# Reading a nanobody interface on ribosomal protein L25

## The target and its site

Our target is the 50S ribosomal protein L25 from Actinomycetes, a protein known for binding 5S ribosomal RNA in the large ribosomal subunit. The chain we use may be just one domain of it.

Target, L25: MSENVLVVESRTEFGKGAARRARRAGFVPGVLYGAGEETLHLDVPGHDLFLIARSTKGAKVELQLDGKKIAAFIKSVQVHPVSRALLHVDFQLDK

The binder is a nanobody, a single antibody domain that reaches its target mainly through three loops, CDR1, CDR2 and CDR3.

Starting nanobody: DVQLQASGGGSVQAGGSLRLSCVASQNISRFIYLGWYRQVPGSQRERVALIHKDNTAYAGSVEGRFTISRDNAKNSIYLQMNNLKPEDSAVYYCRATSYSAYWGQGTQVTVSS

Computed backbone of the complex, before any changes:
Amino acid sequence: MSENVLVVESRTEFGKGAARRARRAGFVPGVLYGAGEETLHLDVPGHDLFLIARSTKGAKVELQLDGKKIAAFIKSVQVHPVSRALLHVDFQLDK
Amino acid sequence: DVQLQASGGGSVQAGGSLRLSCVASQNISRFIYLGWYRQVPGSQRERVALIHKDNTAYAGSVEGRFTISRDNAKNSIYLQMNNLKPEDSAVYYCRATSYSAYWGQGTQVTVSS
């Protein structure tokens, strides 16, 4: 329920350069989709995401975005095969 | 319950500099994100600069020209804007986020060519 909380930010800039800048700043670019809702593009705090993803596969999370609480689960996490850095995360709405 | 007061906007020629300030009514060390956004009428607000912990992020269009900083003792967030261009003209808003997001009232920046 609220055990795995990620306070996220909306992304307003996209593309390869924007993603690299986000990662340099400690974010993992991500998306939230499902339930017929429009896809949301997120900057996700990378260290917090890593801790959740390390301990629980497919974890349920509460995404907090601009004061809204969104129930979701981690659908997939892309990891660089050499550096093991988190590259991208997919969240799917839990309903 | 949190008030943010933005100031420091004005008119400047291209190539010039401005420093924006944003004073919070509460201790800014409690916020997860501190940032500056800008908006041109008819467009969505875009993130210009952000502080998260010890990390900063910038929009590509301002990287290398703008610097965000904070002064916890003064409960203030700053945006130093150098080498300003006409396309930087906008209303600039400061933002502080924990569970909820709080916005300043905005300060106008106008850059003439």

Residues in both chains are numbered sequentially along the sequences shown. All structures here are computed models, and whether a substitution helps, hurts or leaves binding alone is also a computed judgment, not a measurement.

The site on L25 mixes three kinds of surface. There is a hydrophobic stretch with V7, V8, F27 and P45. There are acidic residues, E9, D43 and D66. And there is a basic helix edge with R21 and R24, next to the small A25.

The starting nanobody meets each of them. From CDR1, its Y33 lies against V7, E9 and F27, and its side chain hydrogen-bonds to the backbone of V7. From CDR2, its L50 and H52 cover F27. From CDR3, its R95 forms salt bridges with the target's E9 and D66, while framework R47 pairs with D43 and framework E63 with R24.

## The edges of the site: CDR3 tip and CDR2 rim

We begin at the tip of CDR3 with the substitution Y99→P. This mutant is expected to be a stronger binder than the starting design, and it becomes the current lead. The binder's Y99 rests on the target's Q64. P99 instead forms a backbone-to-backbone hydrogen bond with G67. That new bond may be worth more than the tyrosine's contact with Q64.

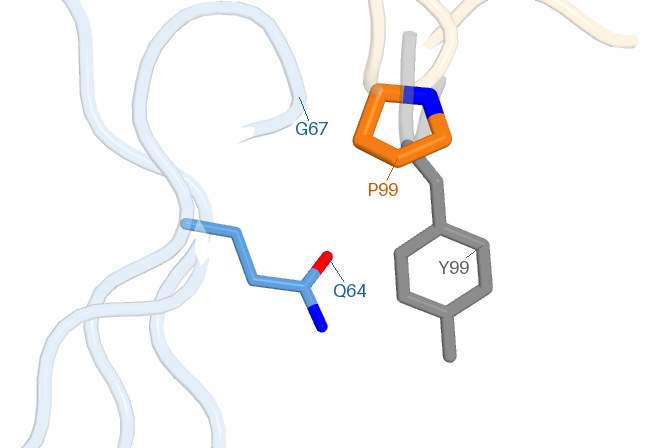
Close-up of Y99→P, with the old side chain in gray, the new one in orange and target residues Q64 and G67 in blue. In every panel, a dashed line is a polar contact in that particular model; the text follows the consensus of the predictions, so the two can differ.

Next, on the rim of CDR2, comes A57→D. The change is computed to be favorable, so D57 is carried forward in the current lead. The original alanine only grazes the target's A25, whereas D57 makes a fuller contact with it. The aspartate also sits near D43, a like charge that should count against it. Elsewhere, the side chain of the binder's R47 gains a hydrogen bond to the backbone of S10. Perhaps the added contacts outweigh the repulsion.

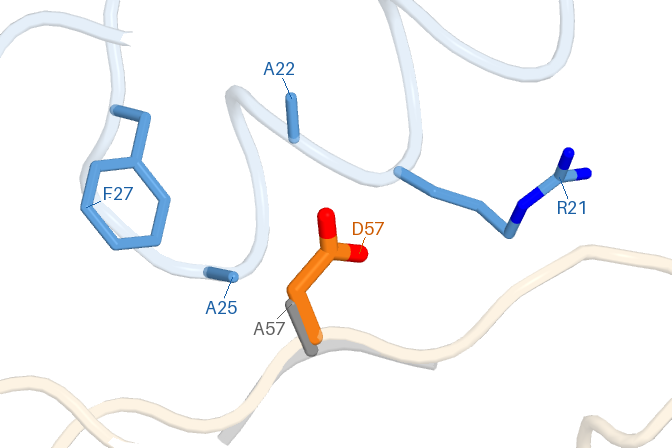
Close-up of A57→D, with target residues R21, A22, A25 and F27.

## The acidic spot, the CDR3 tip and the hydrophobic patch

Now consider R95→V in CDR3. This mutant is expected to be a far weaker binder, and the current lead stands. R95 holds salt bridges to two acidic target residues, E9 and D66. Valine has no charge to offer either of them, which probably explains much of the loss. The model no longer settles on a reliable placement for this mutant, so its new contacts can't be read.

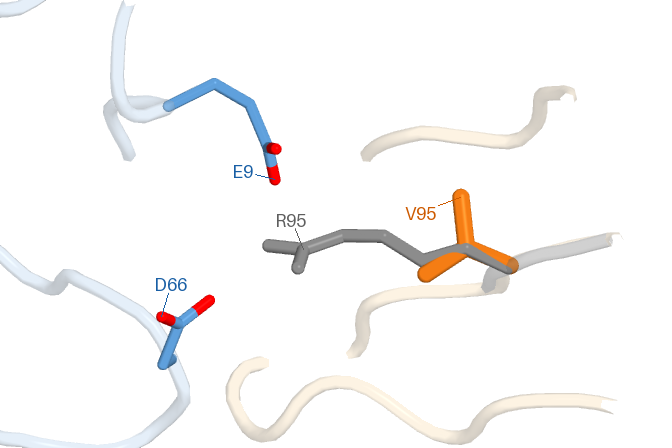
Close-up of R95→V, the variant laid onto the earlier design's pose, with target residues E9 and D66.

Back at the CDR3 tip, the substitution is P99→L. It is computed to be strongly unfavorable, and proline stays. In the current lead, P99 touches V7 and Q64 as well as sharing its backbone hydrogen bond with G67. L99 keeps only Q64, and R47 loses its bond to the backbone of S10. Leucine is hydrophobic too, so greasiness alone does not seem to be what this position needs.

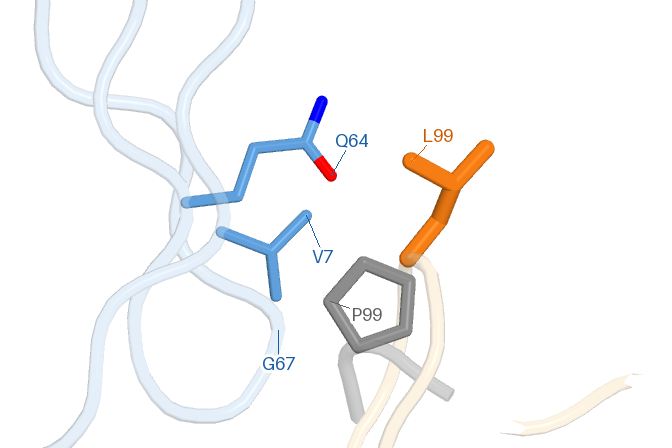
Close-up of P99→L, with target residues V7, Q64 and G67.

In CDR1 we try Y33→L. A much weaker binder is predicted, and the current lead is unchanged. Y33 lies against V7, V8, E9 and F27, and its side chain bonds to the backbone of V7. Leucine can offer bulk but no hydrogen bond, a likely part of the problem. Here too the modelled placement is unreliable, so we can't say what L33 touches.

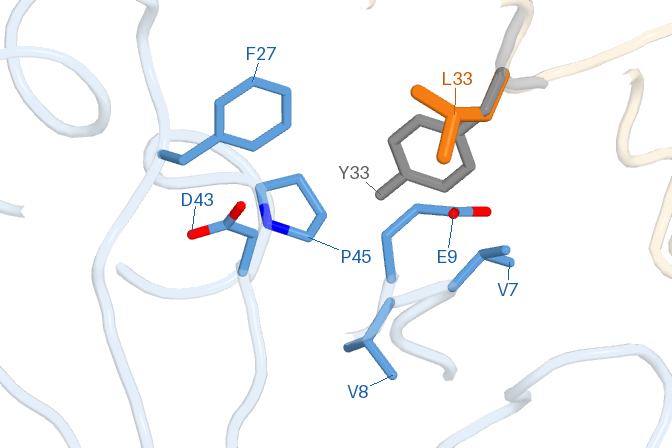
Close-up of Y33→L, the variant laid onto the earlier design's pose, with target residues V7, V8, E9, F27, D43 and P45.

What about H52→E, in CDR2? It is computed to be highly unfavorable, and H52 remains. The histidine sits on F27 and P45, two nonpolar target residues. A glutamate would bring a negative charge to that greasy surface, a plausible reason for the drop. No dependable pose emerges for the mutant.

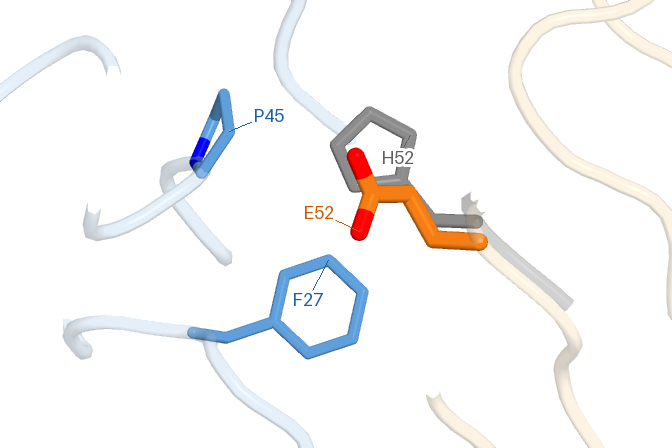
Close-up of H52→E, with target residues F27 and P45.

A little further along CDR2 is A59→F. This mutant, too, is expected to be a far weaker binder, and it is set aside. A59 is a small residue that only brushes E13 and R21. Phenylalanine is much larger, and there may be no room for it. That has to stay a guess, since the model gives no trustworthy placement.

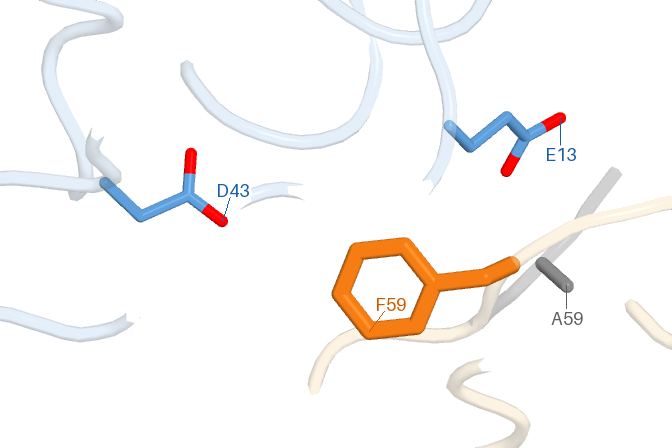
Close-up of A59→F, the variant laid onto the earlier design's pose, with target residues E13 and D43.

We return to CDR1 for Y33→M. The prediction is again a far weaker binder, and Y33 is kept. This time the contacts can be read. M33 still touches V7, V8 and E9, and it trades F27 for P45. Neighbors even gain: L50 reaches E9, D57 reaches F27, and E63 forms a salt bridge with R21. What disappears is the side-chain hydrogen bond to V7, along with the aromatic ring. Those losses probably matter more than the gains.

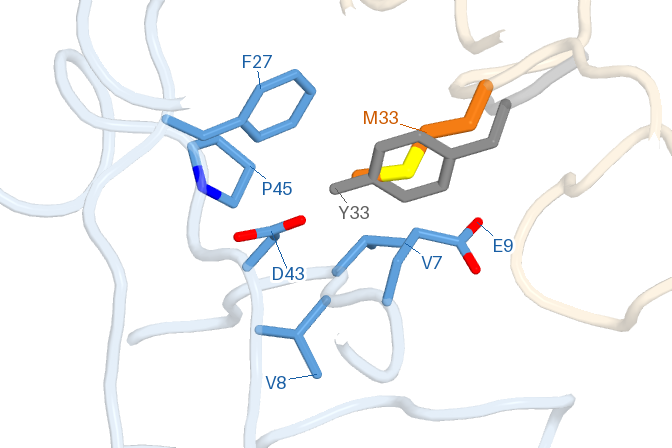
Close-up of Y33→M, with target residues V7, V8, E9, F27, D43 and P45.

## Around E9

L50→M is a gentle change in CDR2, one flexible hydrophobic side chain for another. It is computed to be neutral, about level with the current lead, and so it isn't carried forward. L50 sits on F27. M50 does the same and adds a contact with E9. The similar character of the two side chains fits the similar result.

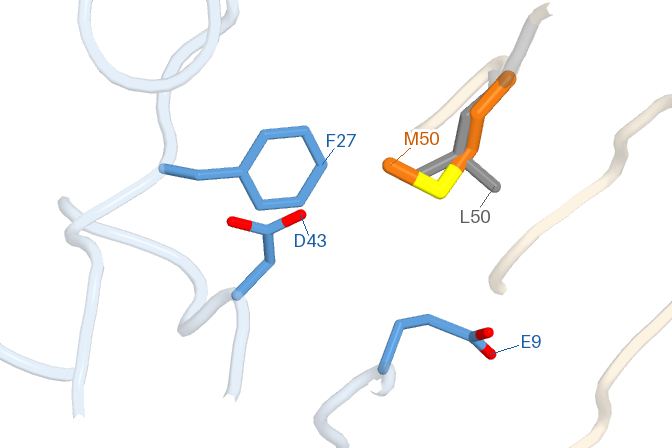
Close-up of L50→M, with target residues E9, F27 and D43.

In CDR3, the substitution T97→N swaps one polar residue for another. The mutant is expected to be a weaker binder, and threonine stays. Both T97 and N97 hydrogen-bond to E9, so that contact can't account for the difference. The visible change is next door, where P99 loses its contact with V7. The larger asparagine may disturb the loop slightly.

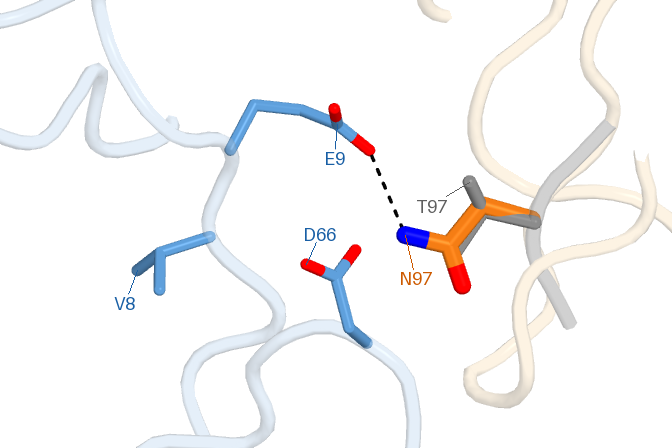
Close-up of T97→N, with target residues V8, E9 and D66.

## The CDR3 tip beside Q64 and G67

The next mutant carries P99→F. It is computed to be unfavorable, and the current lead holds. F99 keeps the backbone hydrogen bond with G67 and touches Q64, G67 and K69, but it gives up V7. R47 also loses its bond to S10. A big ring makes more contacts here, yet they don't seem to replace what proline provides.

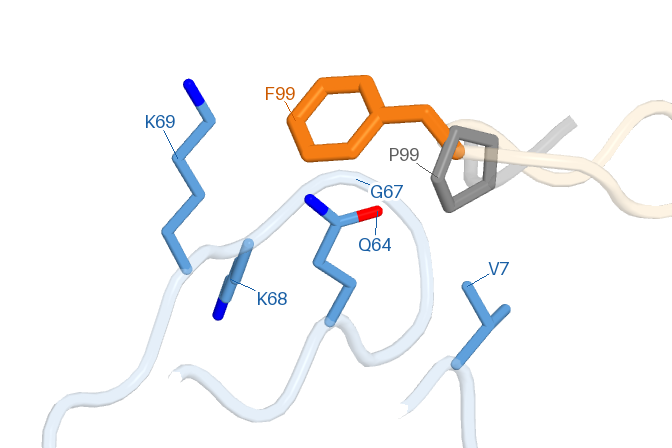
Close-up of P99→F, with target residues V7, Q64, G67, K68 and K69.

With P99→H, a weaker binder is predicted, and proline remains. H99 forms a hydrogen bond to Q64, but the contact with V7 and the backbone bond with G67 both go. Y33 also loses V8, and R47 loses S10. One new polar contact appears to be poor payment for several old ones.

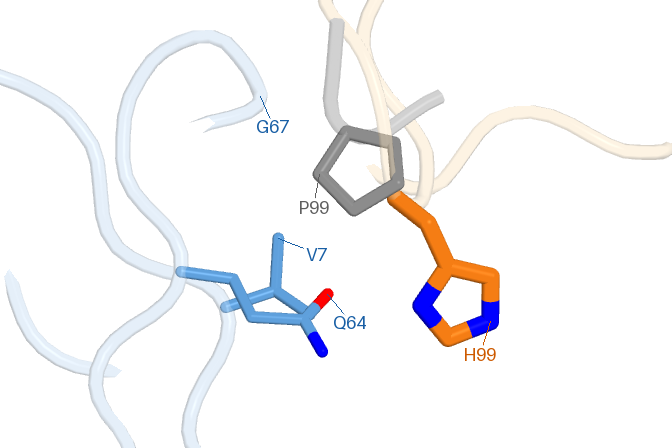
Close-up of P99→H, with target residues V7, Q64 and G67.

P99→A trims the side chain to a single carbon. This substitution is computed to be unfavorable as well, and it is not adopted. A99 only skims Q64 and G67, without V7 or the backbone bond. D57 does gain contact with R21 and no longer sits so near D43, but Y33 loses V8 and R47 loses S10. The small side chain probably leaves too little contact at the tip.

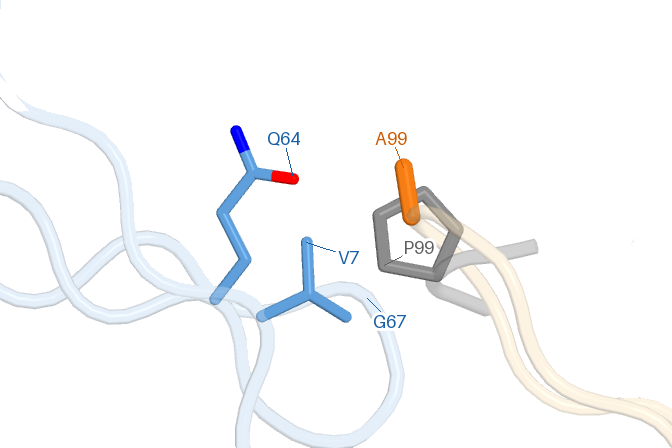
Close-up of P99→A, with target residues V7, Q64 and G67.

Then P99→S, small and polar. The mutant is expected to be a weaker binder, and the current lead keeps P99. S99 retains the backbone hydrogen bond with G67 but loses contact with both V7 and Q64. The backbone bond, then, does not look sufficient by itself.

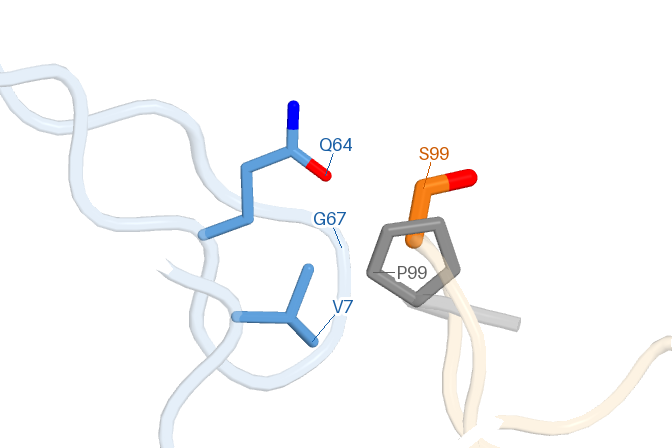
Close-up of P99→S, with target residues V7, Q64 and G67.

## CDR2 over F27 and beside E13

We come back to CDR2 with L50→T. It is computed to be strongly unfavorable, and leucine stays. L50 covers the aromatic F27. Threonine is shorter and more polar, which likely makes it a poorer partner for that ring. The model finds no reliable placement for this mutant.

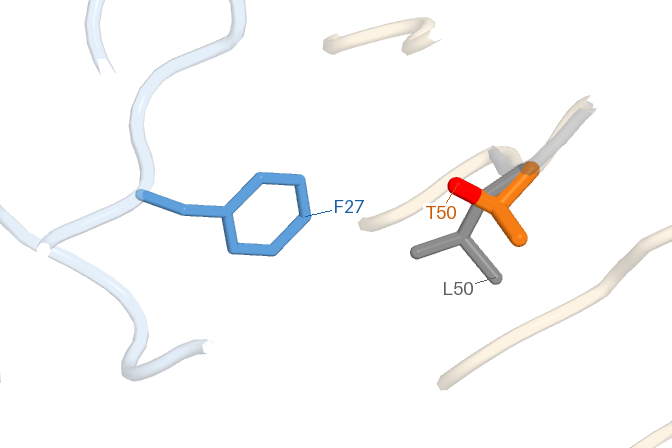
Close-up of L50→T, the variant laid onto the earlier design's pose, with target residue F27.

At position 59, the substitution is now A59→N. This mutant is expected to be a stronger binder, and N59 joins the current lead. The contacts do not explain why. N59 brushes E13 and R21 just as lightly as alanine does, while Y33 loses V8 and R47 loses its bond to S10.

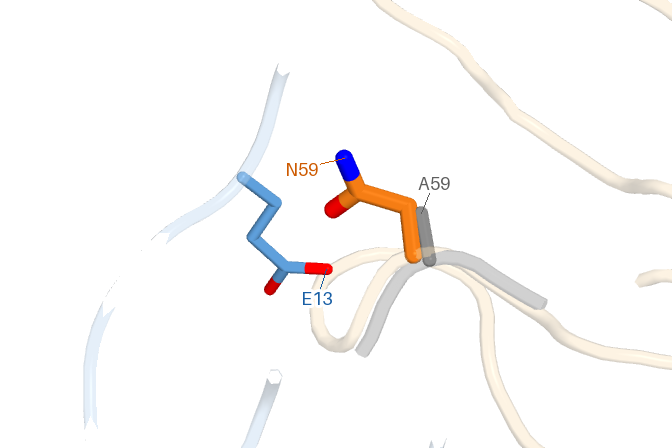
Close-up of A59→N, with target residue E13.

Beside it in CDR2 we make H52→F. The change is computed to be favorable, and F52 enters the current lead. In the design just before, H52 touches only F27; F52 covers both F27 and P45. A nonpolar aromatic ring is a natural match for these two target residues.

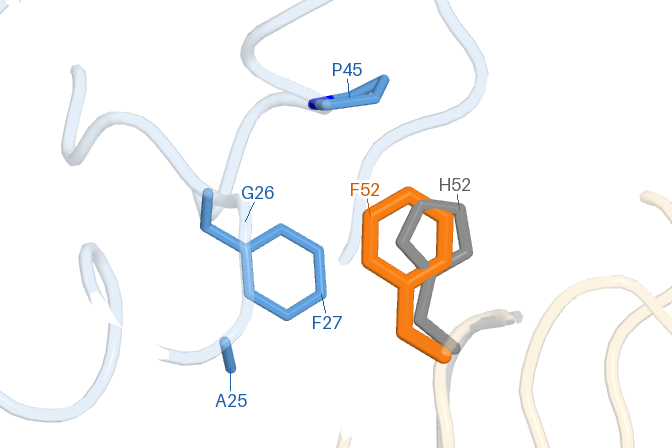
Close-up of H52→F, with target residues A25, G26, F27 and P45.

## The whole interface

The last of these is the best design overall. It carries Y99→P + A57→D + A59→N + H52→F and is predicted to be a far stronger binder than the starting nanobody.

Final nanobody: DVQLQASGGGSVQAGGSLRLSCVASQNISRFIYLGWYRQVPGSQRERVALIFKDNTDYNGSVEGRFTISRDNAKNSIYLQMNNLKPEDSAVYYCRATSPSAYWGQGTQVTVSS

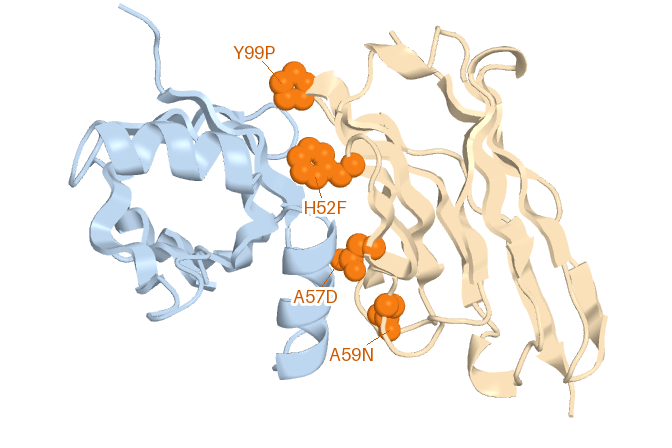
The whole final complex, with the target in pale blue, the binder in pale orange and the side chains that differ from the start as orange spheres.

## What this target wants from a binder

First, the predictions favor aromatic and hydrophobic cover over the target's V7, F27 and P45. At binder position 33 they favor tyrosine, which combines a ring with a hydrogen bond to V7; leucine and methionine both fall far short. Position 50 wants a hydrophobic side chain, with leucine and methionine about equal and threonine much worse. Position 52 favors phenylalanine over histidine, and a negative charge there is best avoided.

Second, they favor a positive charge facing E9 and D66. R95 fills that role, though only valine is tested against it. Nearby, T97 is preferred to asparagine, even though both bond to E9.

Third, the CDR3 tip favors proline at position 99 over every alternative tried: tyrosine, leucine, phenylalanine, histidine, alanine and serine. Proline's contact with V7 is missing from all the replacements made in the later lead, so it may matter, but this remains an inference.

Finally, the CDR2 rim favors aspartate over alanine at position 57, despite the nearby D43. At position 59 it favors asparagine, for reasons the contacts leave open, and a bulky phenylalanine is best avoided.